A site made largely of loops, and rich in asparagine, serine and threonine, poses a chemical problem: its polar groups are already well served by water, and a binder must make up for each one it covers. The site examined here belongs to a protease complex subunit PrcB family protein from Flavobacteriaceae. All structures and binding effects below are inferred by computation, and none has been observed experimentally.

Target sequence: MKNLIYLVLSLFVLTACSNDDNDVIANDVQFTTVGKNTLHGGENIPQSNFVFNNETDWNNFLIQVNAINDVSGTFNETEIDFTAFTVIAVVDEVKTSGSQISIINVMENTNNIQIAKELTIYSTTVISQPFHIIKIPKTNKPIIFN

Starting binder sequence: DDDDELYEALSRLESIVNARIRILYSAKHSLSRYAKANKGEAVPIARKMRKVIQDMIMELEDILLEINRAMQ

A model of the two together, with the target as the first chain:
Amino acid sequence: MKNLIYLVLSLFVLTACSNDDNDVIANDVQFTTVGKNTLHGGENIPQSNFVFNNETDWNNFLIQVNAINDVSGTFNETEIDFTAFTVIAVVDEVKTSGSQISIINVMENTNNIQIAKELTIYSTTVISQPFHIIKIPKTNKPIIFN
Amino acid sequence: DDDDELYEALSRLESIVNARIRILYSAKHSLSRYAKANKGEAVPIARKMRKVIQDMIMELEDILLEINRAMQ
């Protein structure tokens, strides 16, 4: 009984590792979502891309996004170790419909890091300003948004 | 004909899903305003409810995309 259980757990672990180890292109950067949602639209944040490498600039950004609503209250984390991580935020324009913006790939090249993003617009009649905030391992390379 | 009936049924479903999403957006914003304006034990509850509402919005938005594709 115990040997069968260990065999099953080993197979599950190997399968999970294989899924996690899908042969990612060598230059792909692992990233973790910090927050992904929509703003009210009255926060007066224009369409912008942000790179945060220090706590001061990050905290100032949190003040901006929280101007109307408690936006960061639902983030996965708000205290970031900027000795280990760089934070990247993409904020799109205010929409008159439901929307989502996603960072879909982070690619590290010799001289830069490239961010690929995808905007989706839904046919709803709502106001939304979509954003996606991620963290990646600390970097001094220039960040290029595509 | 049958294609017209299908399109009209999809259009009604699109309208229903759209209305549900609008209600959820309104609830999300109300909970977020509450959490910004208040302190105390209800704030963590409001944040949890907002996360659930956001998941519901995302699921309904995916359904809306499929309805819209089917109407094309």

The binder is a 72-residue minibinder that meets the target with two helices. Both reach the target loop around Asp70 and the stretch from Tyr122 to Ser128. Every mutation is in the binder, and each mutant is made from and compared with the working design, the best one up to that point.

The mutant p.Tyr25Ile is far less likely to bind, by the model. Tyr25, on the first helix, lies against the target's Val126 and Ser128, whereas the isoleucine mutant cannot be placed reliably on the target. A short, branched side chain probably cannot cover the same surface as the ring.

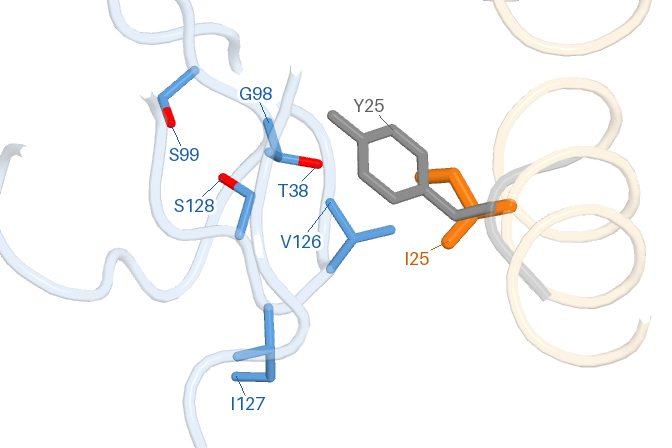
The p.Tyr25Ile mutant laid onto the earlier design's pose near target Val126 and Ser128, with the old side chain gray, the new one orange and target residues blue. Throughout, dashed lines are the polar contacts of just the one model drawn; the text goes by what most predictions agree on, which may be fewer bonds.

The pair p.Lys36Glu+p.Asp62Thr ranks far worse. The binder's Lys36, on the first helix, donates a hydrogen bond to the backbone of target Asn66 and runs along Ala67 to Asp70, while Asp62, on the second, only grazes target Tyr122. No dependable complex is predicted. Glutamate cannot replace that donor and would bring negative charge near Asp70, making it the likelier cause, although the two mutations are not separated.

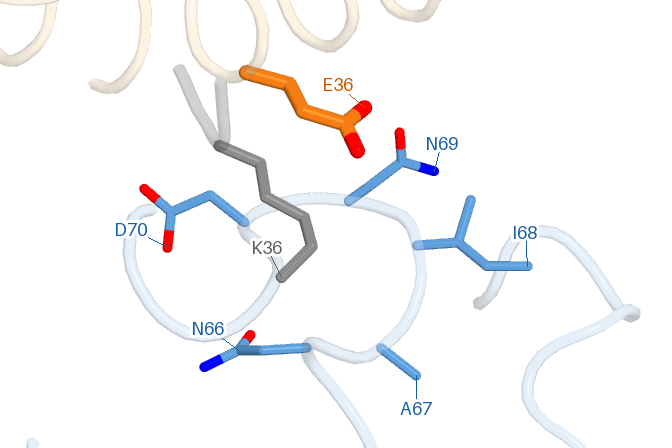
The p.Lys36Glu mutation beside target residues Asn66 to Asp70.

With p.Arg50Met, the binder ranks far better. Arg50, on the second helix, hydrogen-bonds to the backbone of target Asp70 and rests on Thr74. Methionine gives up the bond but stays against Thr74, and the binder's Met58 gains contact with the target's Lys36. A neutral, flexible side chain may cover the threonine without the cost of partly burying a charge. This mutant becomes the working design.

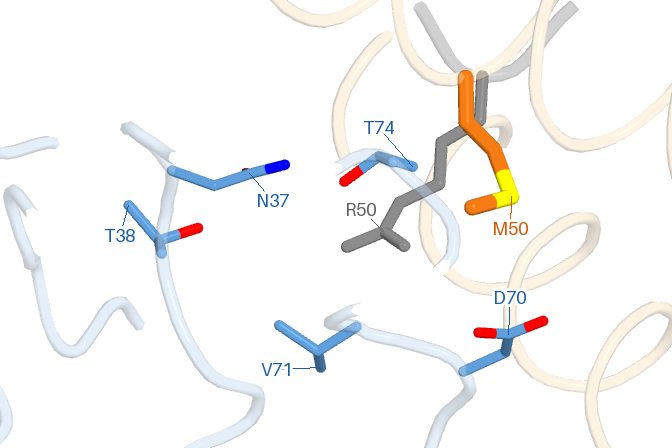
The p.Arg50Met mutation near target Asp70 and Thr74.

The model makes p.Ser32Asn+p.Lys36Arg much less likely to bind. Ser32, on the first helix, hydrogen-bonds to target Asn69 and pairs backbone to backbone with Asp70, close to where the binder's Lys36 meets Asn66. The mutant has no trustworthy placement. Both replacements are larger and may crowd this close approach, but either could be responsible.

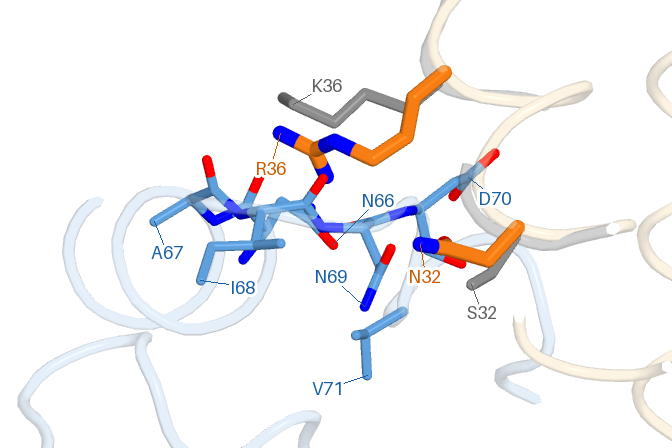
The p.Ser32Asn+p.Lys36Arg mutant laid onto the earlier design's pose at target residues Asn66 to Val71.

Next, p.Tyr25Asn ranks far worse. The ring that covers target Val126 and Ser128 gives way to a small amide, and the model finds no convincing arrangement of the two proteins. Since polar asparagine and nonpolar isoleucine both fare badly, the size and flat face of tyrosine seem to matter.

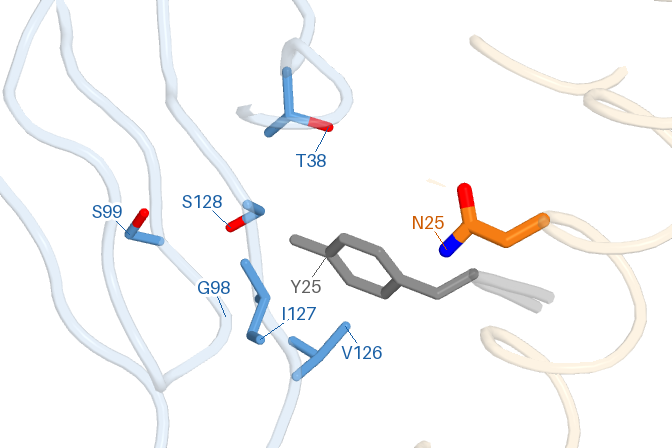
The p.Tyr25Asn mutation near target Val126 and Ser128.

The double mutant p.Arg12Glu+p.Arg69Asn is more likely to bind, by the model. Neither position 12, on the first helix, nor position 69, on the second, touches the target consistently before or after. Elsewhere, the binder's Met58 gains a backbone hydrogen bond to target Gln100, and Asp62 bonds to Tyr122. The effect appears indirect, and contacts do not reveal which mutation produces it. Both enter the working design.

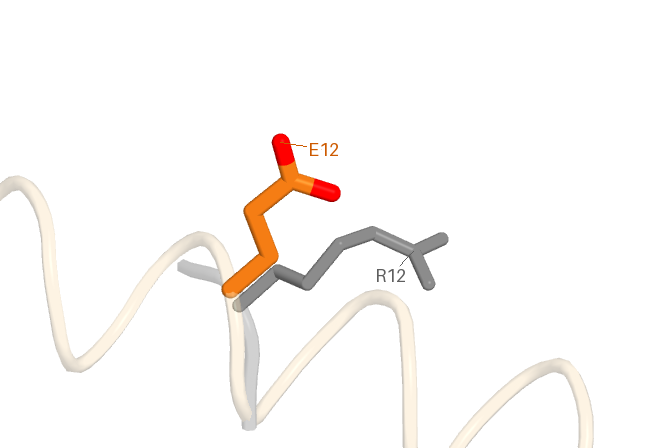
The p.Arg12Glu mutation, with no target residue close enough to be drawn.

For p.Arg22Ala+p.Ala35His, the ranking is far worse. On the first helix, Arg22 leans on target Val126 and Ala35 sits against Asp70, but the mutant's position on the target is uncertain. Alanine removes a long side chain's cover from the valine, while histidine adds bulk where a methyl group fits. Either could account for the drop.

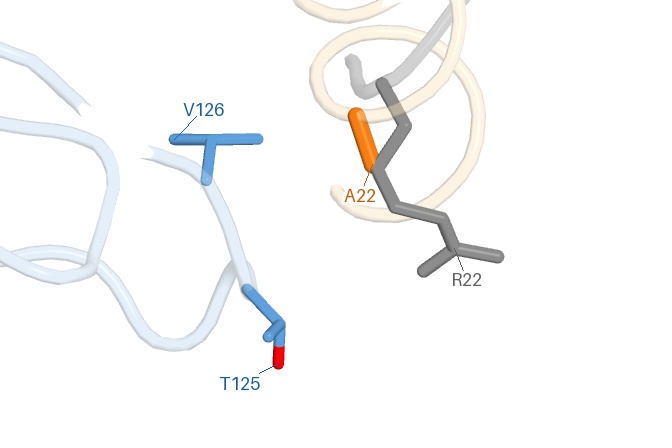
The p.Arg22Ala mutation beside target Thr125 and Val126.

The mutant p.Glu61Tyr ranks about the same as the working design. Glu61, on the second helix, hydrogen-bonds to target Gln100 and contacts Tyr122. Tyrosine trades that bond for contact with Gly98 and keeps Tyr122, which the binder's Leu64 now also touches. The binder's Asn18 shifts its bonding from the backbone of target Ser123 to that residue's side chain and Thr124, while Met58 and Asp62 lose their hydrogen bonds. Gains and losses apparently cancel, and Glu61 stays.

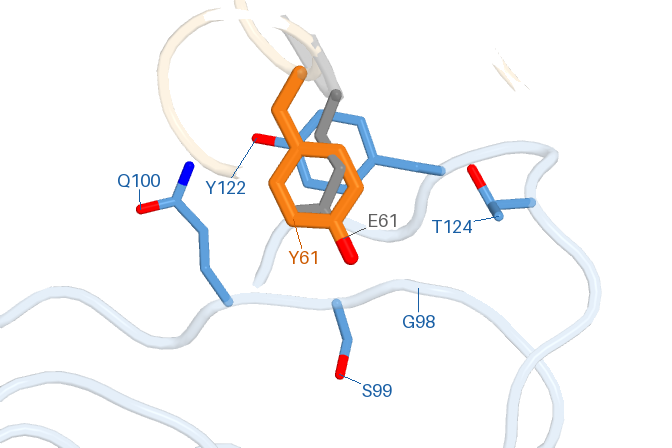
The p.Glu61Tyr mutation near target Gly98, Gln100 and Tyr122.

Combining p.Asn18Asp+p.Tyr25Phe leaves the binder far less likely to bind, by the model. Asn18, on the first helix, bonds to the backbone of target Ser123 and contacts Thr124, while Tyr25 covers Val126 and Ser128. No reliable complex emerges. Each mutation removes a hydrogen-bond donor, the amide nitrogen or the ring hydroxyl, and this mutant alone cannot apportion the effect.

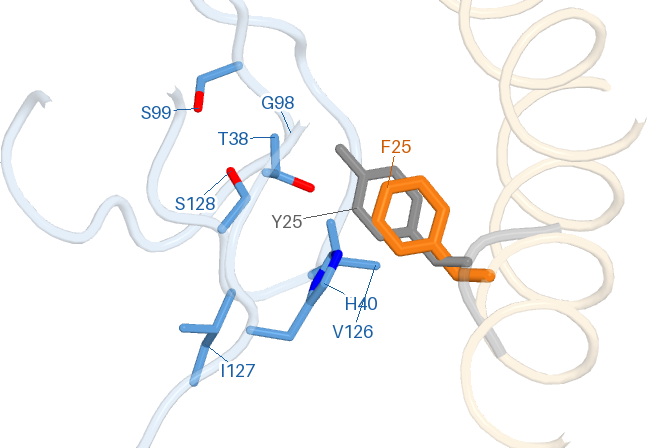
The p.Tyr25Phe mutation near target Thr38, Val126 and Ser128.

The charge reversal p.Glu14Arg ranks worse. Glu14, on the first helix, hydrogen-bonds to target Ser123, whereas arginine makes no lasting contact. A carboxylate readily accepts a bond from serine, so the drop may reflect the loss of that partner or the added positive charge.

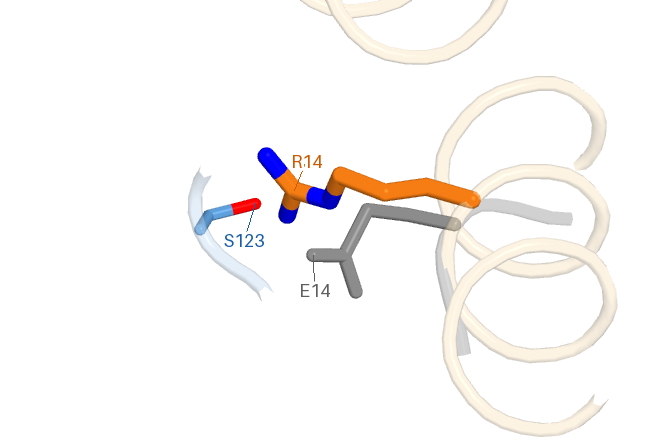
The p.Glu14Arg mutation beside target Ser123.

On its own, p.Asn18Asp also ranks worse. Aspartate still touches target Thr124 but loses the bond to the Ser123 backbone, presumably because a carboxylate cannot donate to a carbonyl. The drop is smaller than with p.Asn18Asp+p.Tyr25Phe, suggesting that the Tyr25 hydroxyl matters too, at least in that combination.

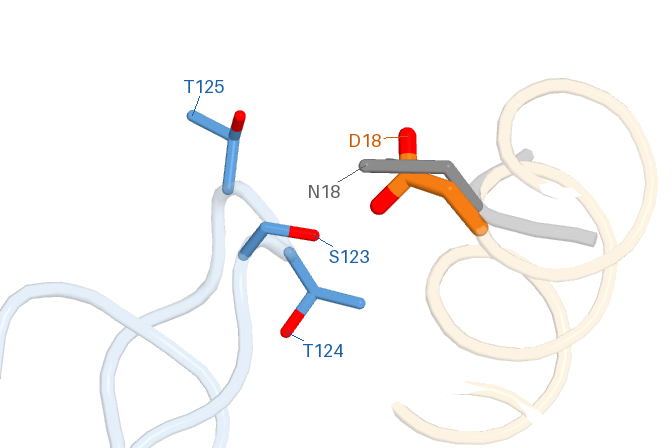
The p.Asn18Asp mutation beside target Ser123, Thr124 and Thr125.

By the model, p.Arg47Phe is much less likely to bind. Arg47, on the second helix, forms a salt bridge with target Asp70 and lies against Gly73. Phenylalanine touches both but offers the carboxylate no polar partner. The binder's Ser32, Ala35 and Lys36 also lose their contacts with Asp70, so residue 47 appears to help hold this loop against the first helix.

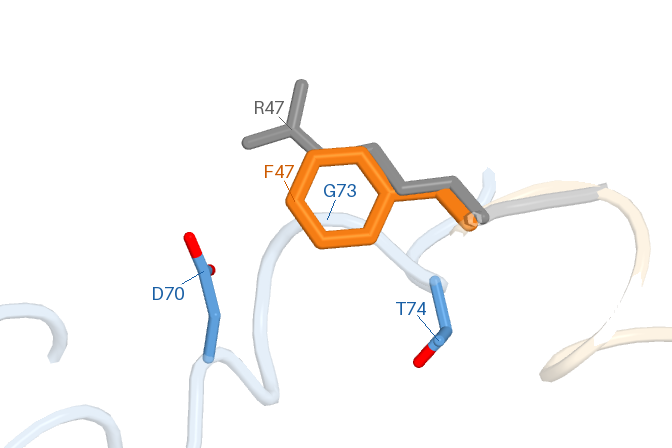
The p.Arg47Phe mutation near target Asp70, Gly73 and Thr74.

The mutant p.Asn68Glu ranks better. Position 68, near the end of the second helix, hydrogen-bonds to target Ser123 with either residue, but a longer, charged acceptor may suit the serine more. The binder's Glu14 loses its bond to Ser123, so that bond is evidently dispensable here. Asn18 exchanges its bond to the serine's backbone for bonds to Ser123 and Thr124, and the binder's His29 gains contact with target His40. Glu68 is carried forward.

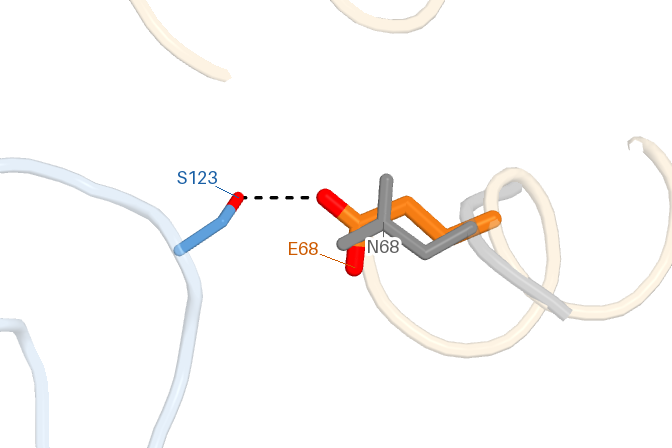
The p.Asn68Glu mutation beside target Ser123.

With p.Arg47Tyr+p.Lys51Ile, the ranking is far worse. The mutations remove the salt bridge to target Asp70 and, a turn further along the second helix, the hydrogen bond from Lys51 to target Asn76. The model cannot settle on a complex. The result resembles that of phenylalanine at 47, although isoleucine may contribute.

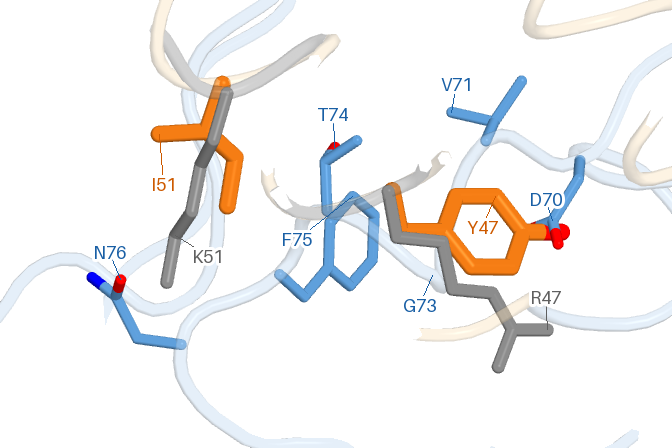
The p.Arg47Tyr+p.Lys51Ile mutant laid onto the earlier design's pose near target Asp70, Thr74 and Asn76.

The pair p.Arg47His+p.Met50Leu is about as likely to bind as the working design, by the model. Histidine replaces the salt bridge with a hydrogen bond to target Asp70 and still touches Gly73, while leucine keeps methionine's contact with Thr74. The binder's His29 gains a bond to target Asn69, as the bonds from Asn18 to Thr124 and Lys51 to Asn76 disappear. A compact donor at 47 and a nonpolar residue at 50 seem to preserve the essential chemistry. The working design is unchanged.

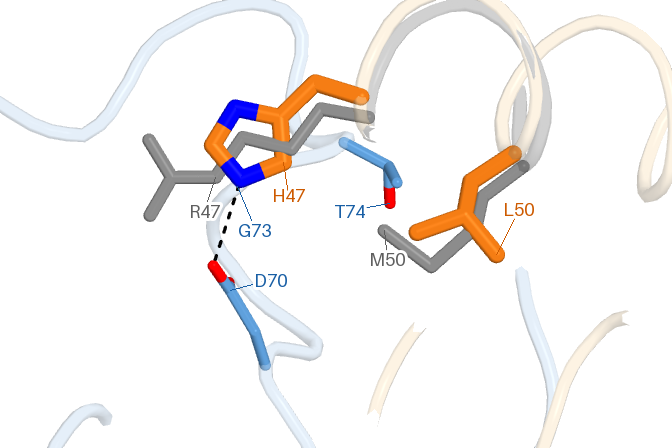
The p.Arg47His+p.Met50Leu mutations near target Asp70, Gly73 and Thr74.

The mutant p.Glu14Tyr+p.Lys51Gln ranks far worse. Tyrosine hydrogen-bonds to target Ser123, which Glu14 now only brushes, but the binder's Asn18 loses its bonds to Ser123 and Thr124. Glutamine drops the bond to target Asn76 and scarcely reaches Thr74. The ring may disturb the polar network, or the lysine may be needed; the two explanations remain unresolved.

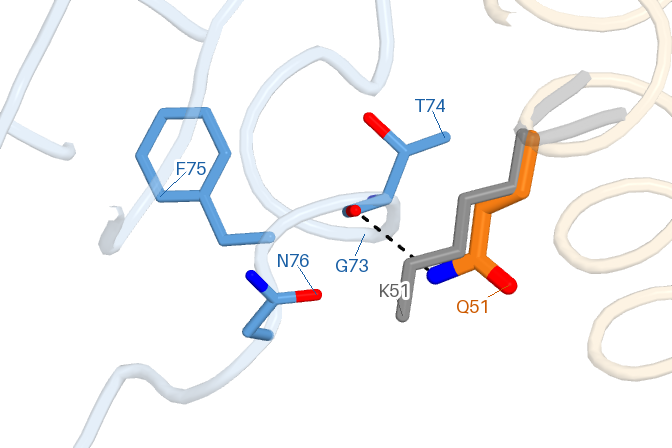
The p.Lys51Gln mutation near target Thr74 and Asn76.

Made in the design that now carries Glu68, p.Glu61Tyr ranks worse. Tyrosine again contacts target Gly98 and Tyr122 at the expense of the bond to Gln100. The binder's Met58 loses its backbone bond to Gln100 and its contact with the target's Lys36, and Lys51 loses its bond to Asn76. The Asn18 rearrangement that accompanied this mutation earlier is already present, which may leave less to offset the losses. Glu61 is retained.

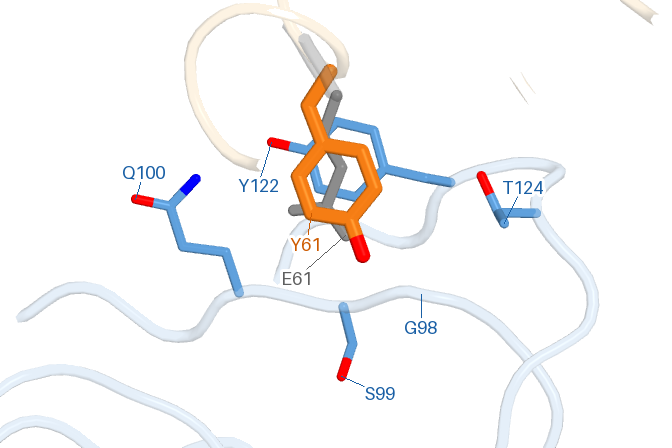
The p.Glu61Tyr mutation among target Gly98, Gln100 and Tyr122.

The best design overall carries p.Arg12Glu+p.Arg50Met+p.Asn68Glu+p.Arg69Asn. It ranks far better than the starting binder, and its interface is predicted with confidence.

Final binder sequence: DDDDELYEALSELESIVNARIRILYSAKHSLSRYAKANKGEAVPIARKMMKVIQDMIMELEDILLEIENAMQ

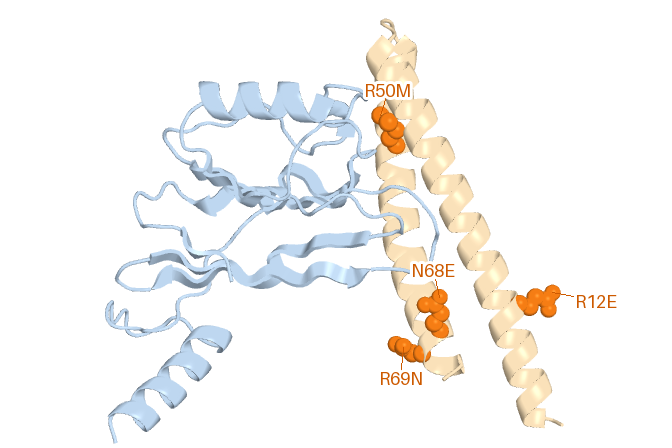
The whole final complex, with the target pale blue, the binder pale orange and the side chains that differ from the start as orange spheres.

At the target's Asp70 loop, the predictions favor a polar partner for the carboxylate at binder position 47, either arginine or, alongside Leu50, histidine. Position 50 is best served by a nonpolar side chain over target Thr74. The binder's small Ser32 and Ala35 and its Lys36 and Lys51 are worth keeping, although they are tested only in pairs.

Along the target's Tyr122 to Ser128 stretch, the predictions favor binder Tyr25 over Val126, the Asn18 amide near Ser123 and Thr124, and Glu68 as an acceptor for Ser123. They also support keeping Glu61 against target Gln100 and, less directly, the long Arg22 on Val126. Away from the interface, Glu12 and Asn69 are favored as a pair, for unclear reasons. The changes to avoid are a smaller residue at 25, phenylalanine or probably tyrosine at 47, aspartate at 18, arginine at 14, and probably added bulk or negative charge where the first helix meets the Asp70 loop.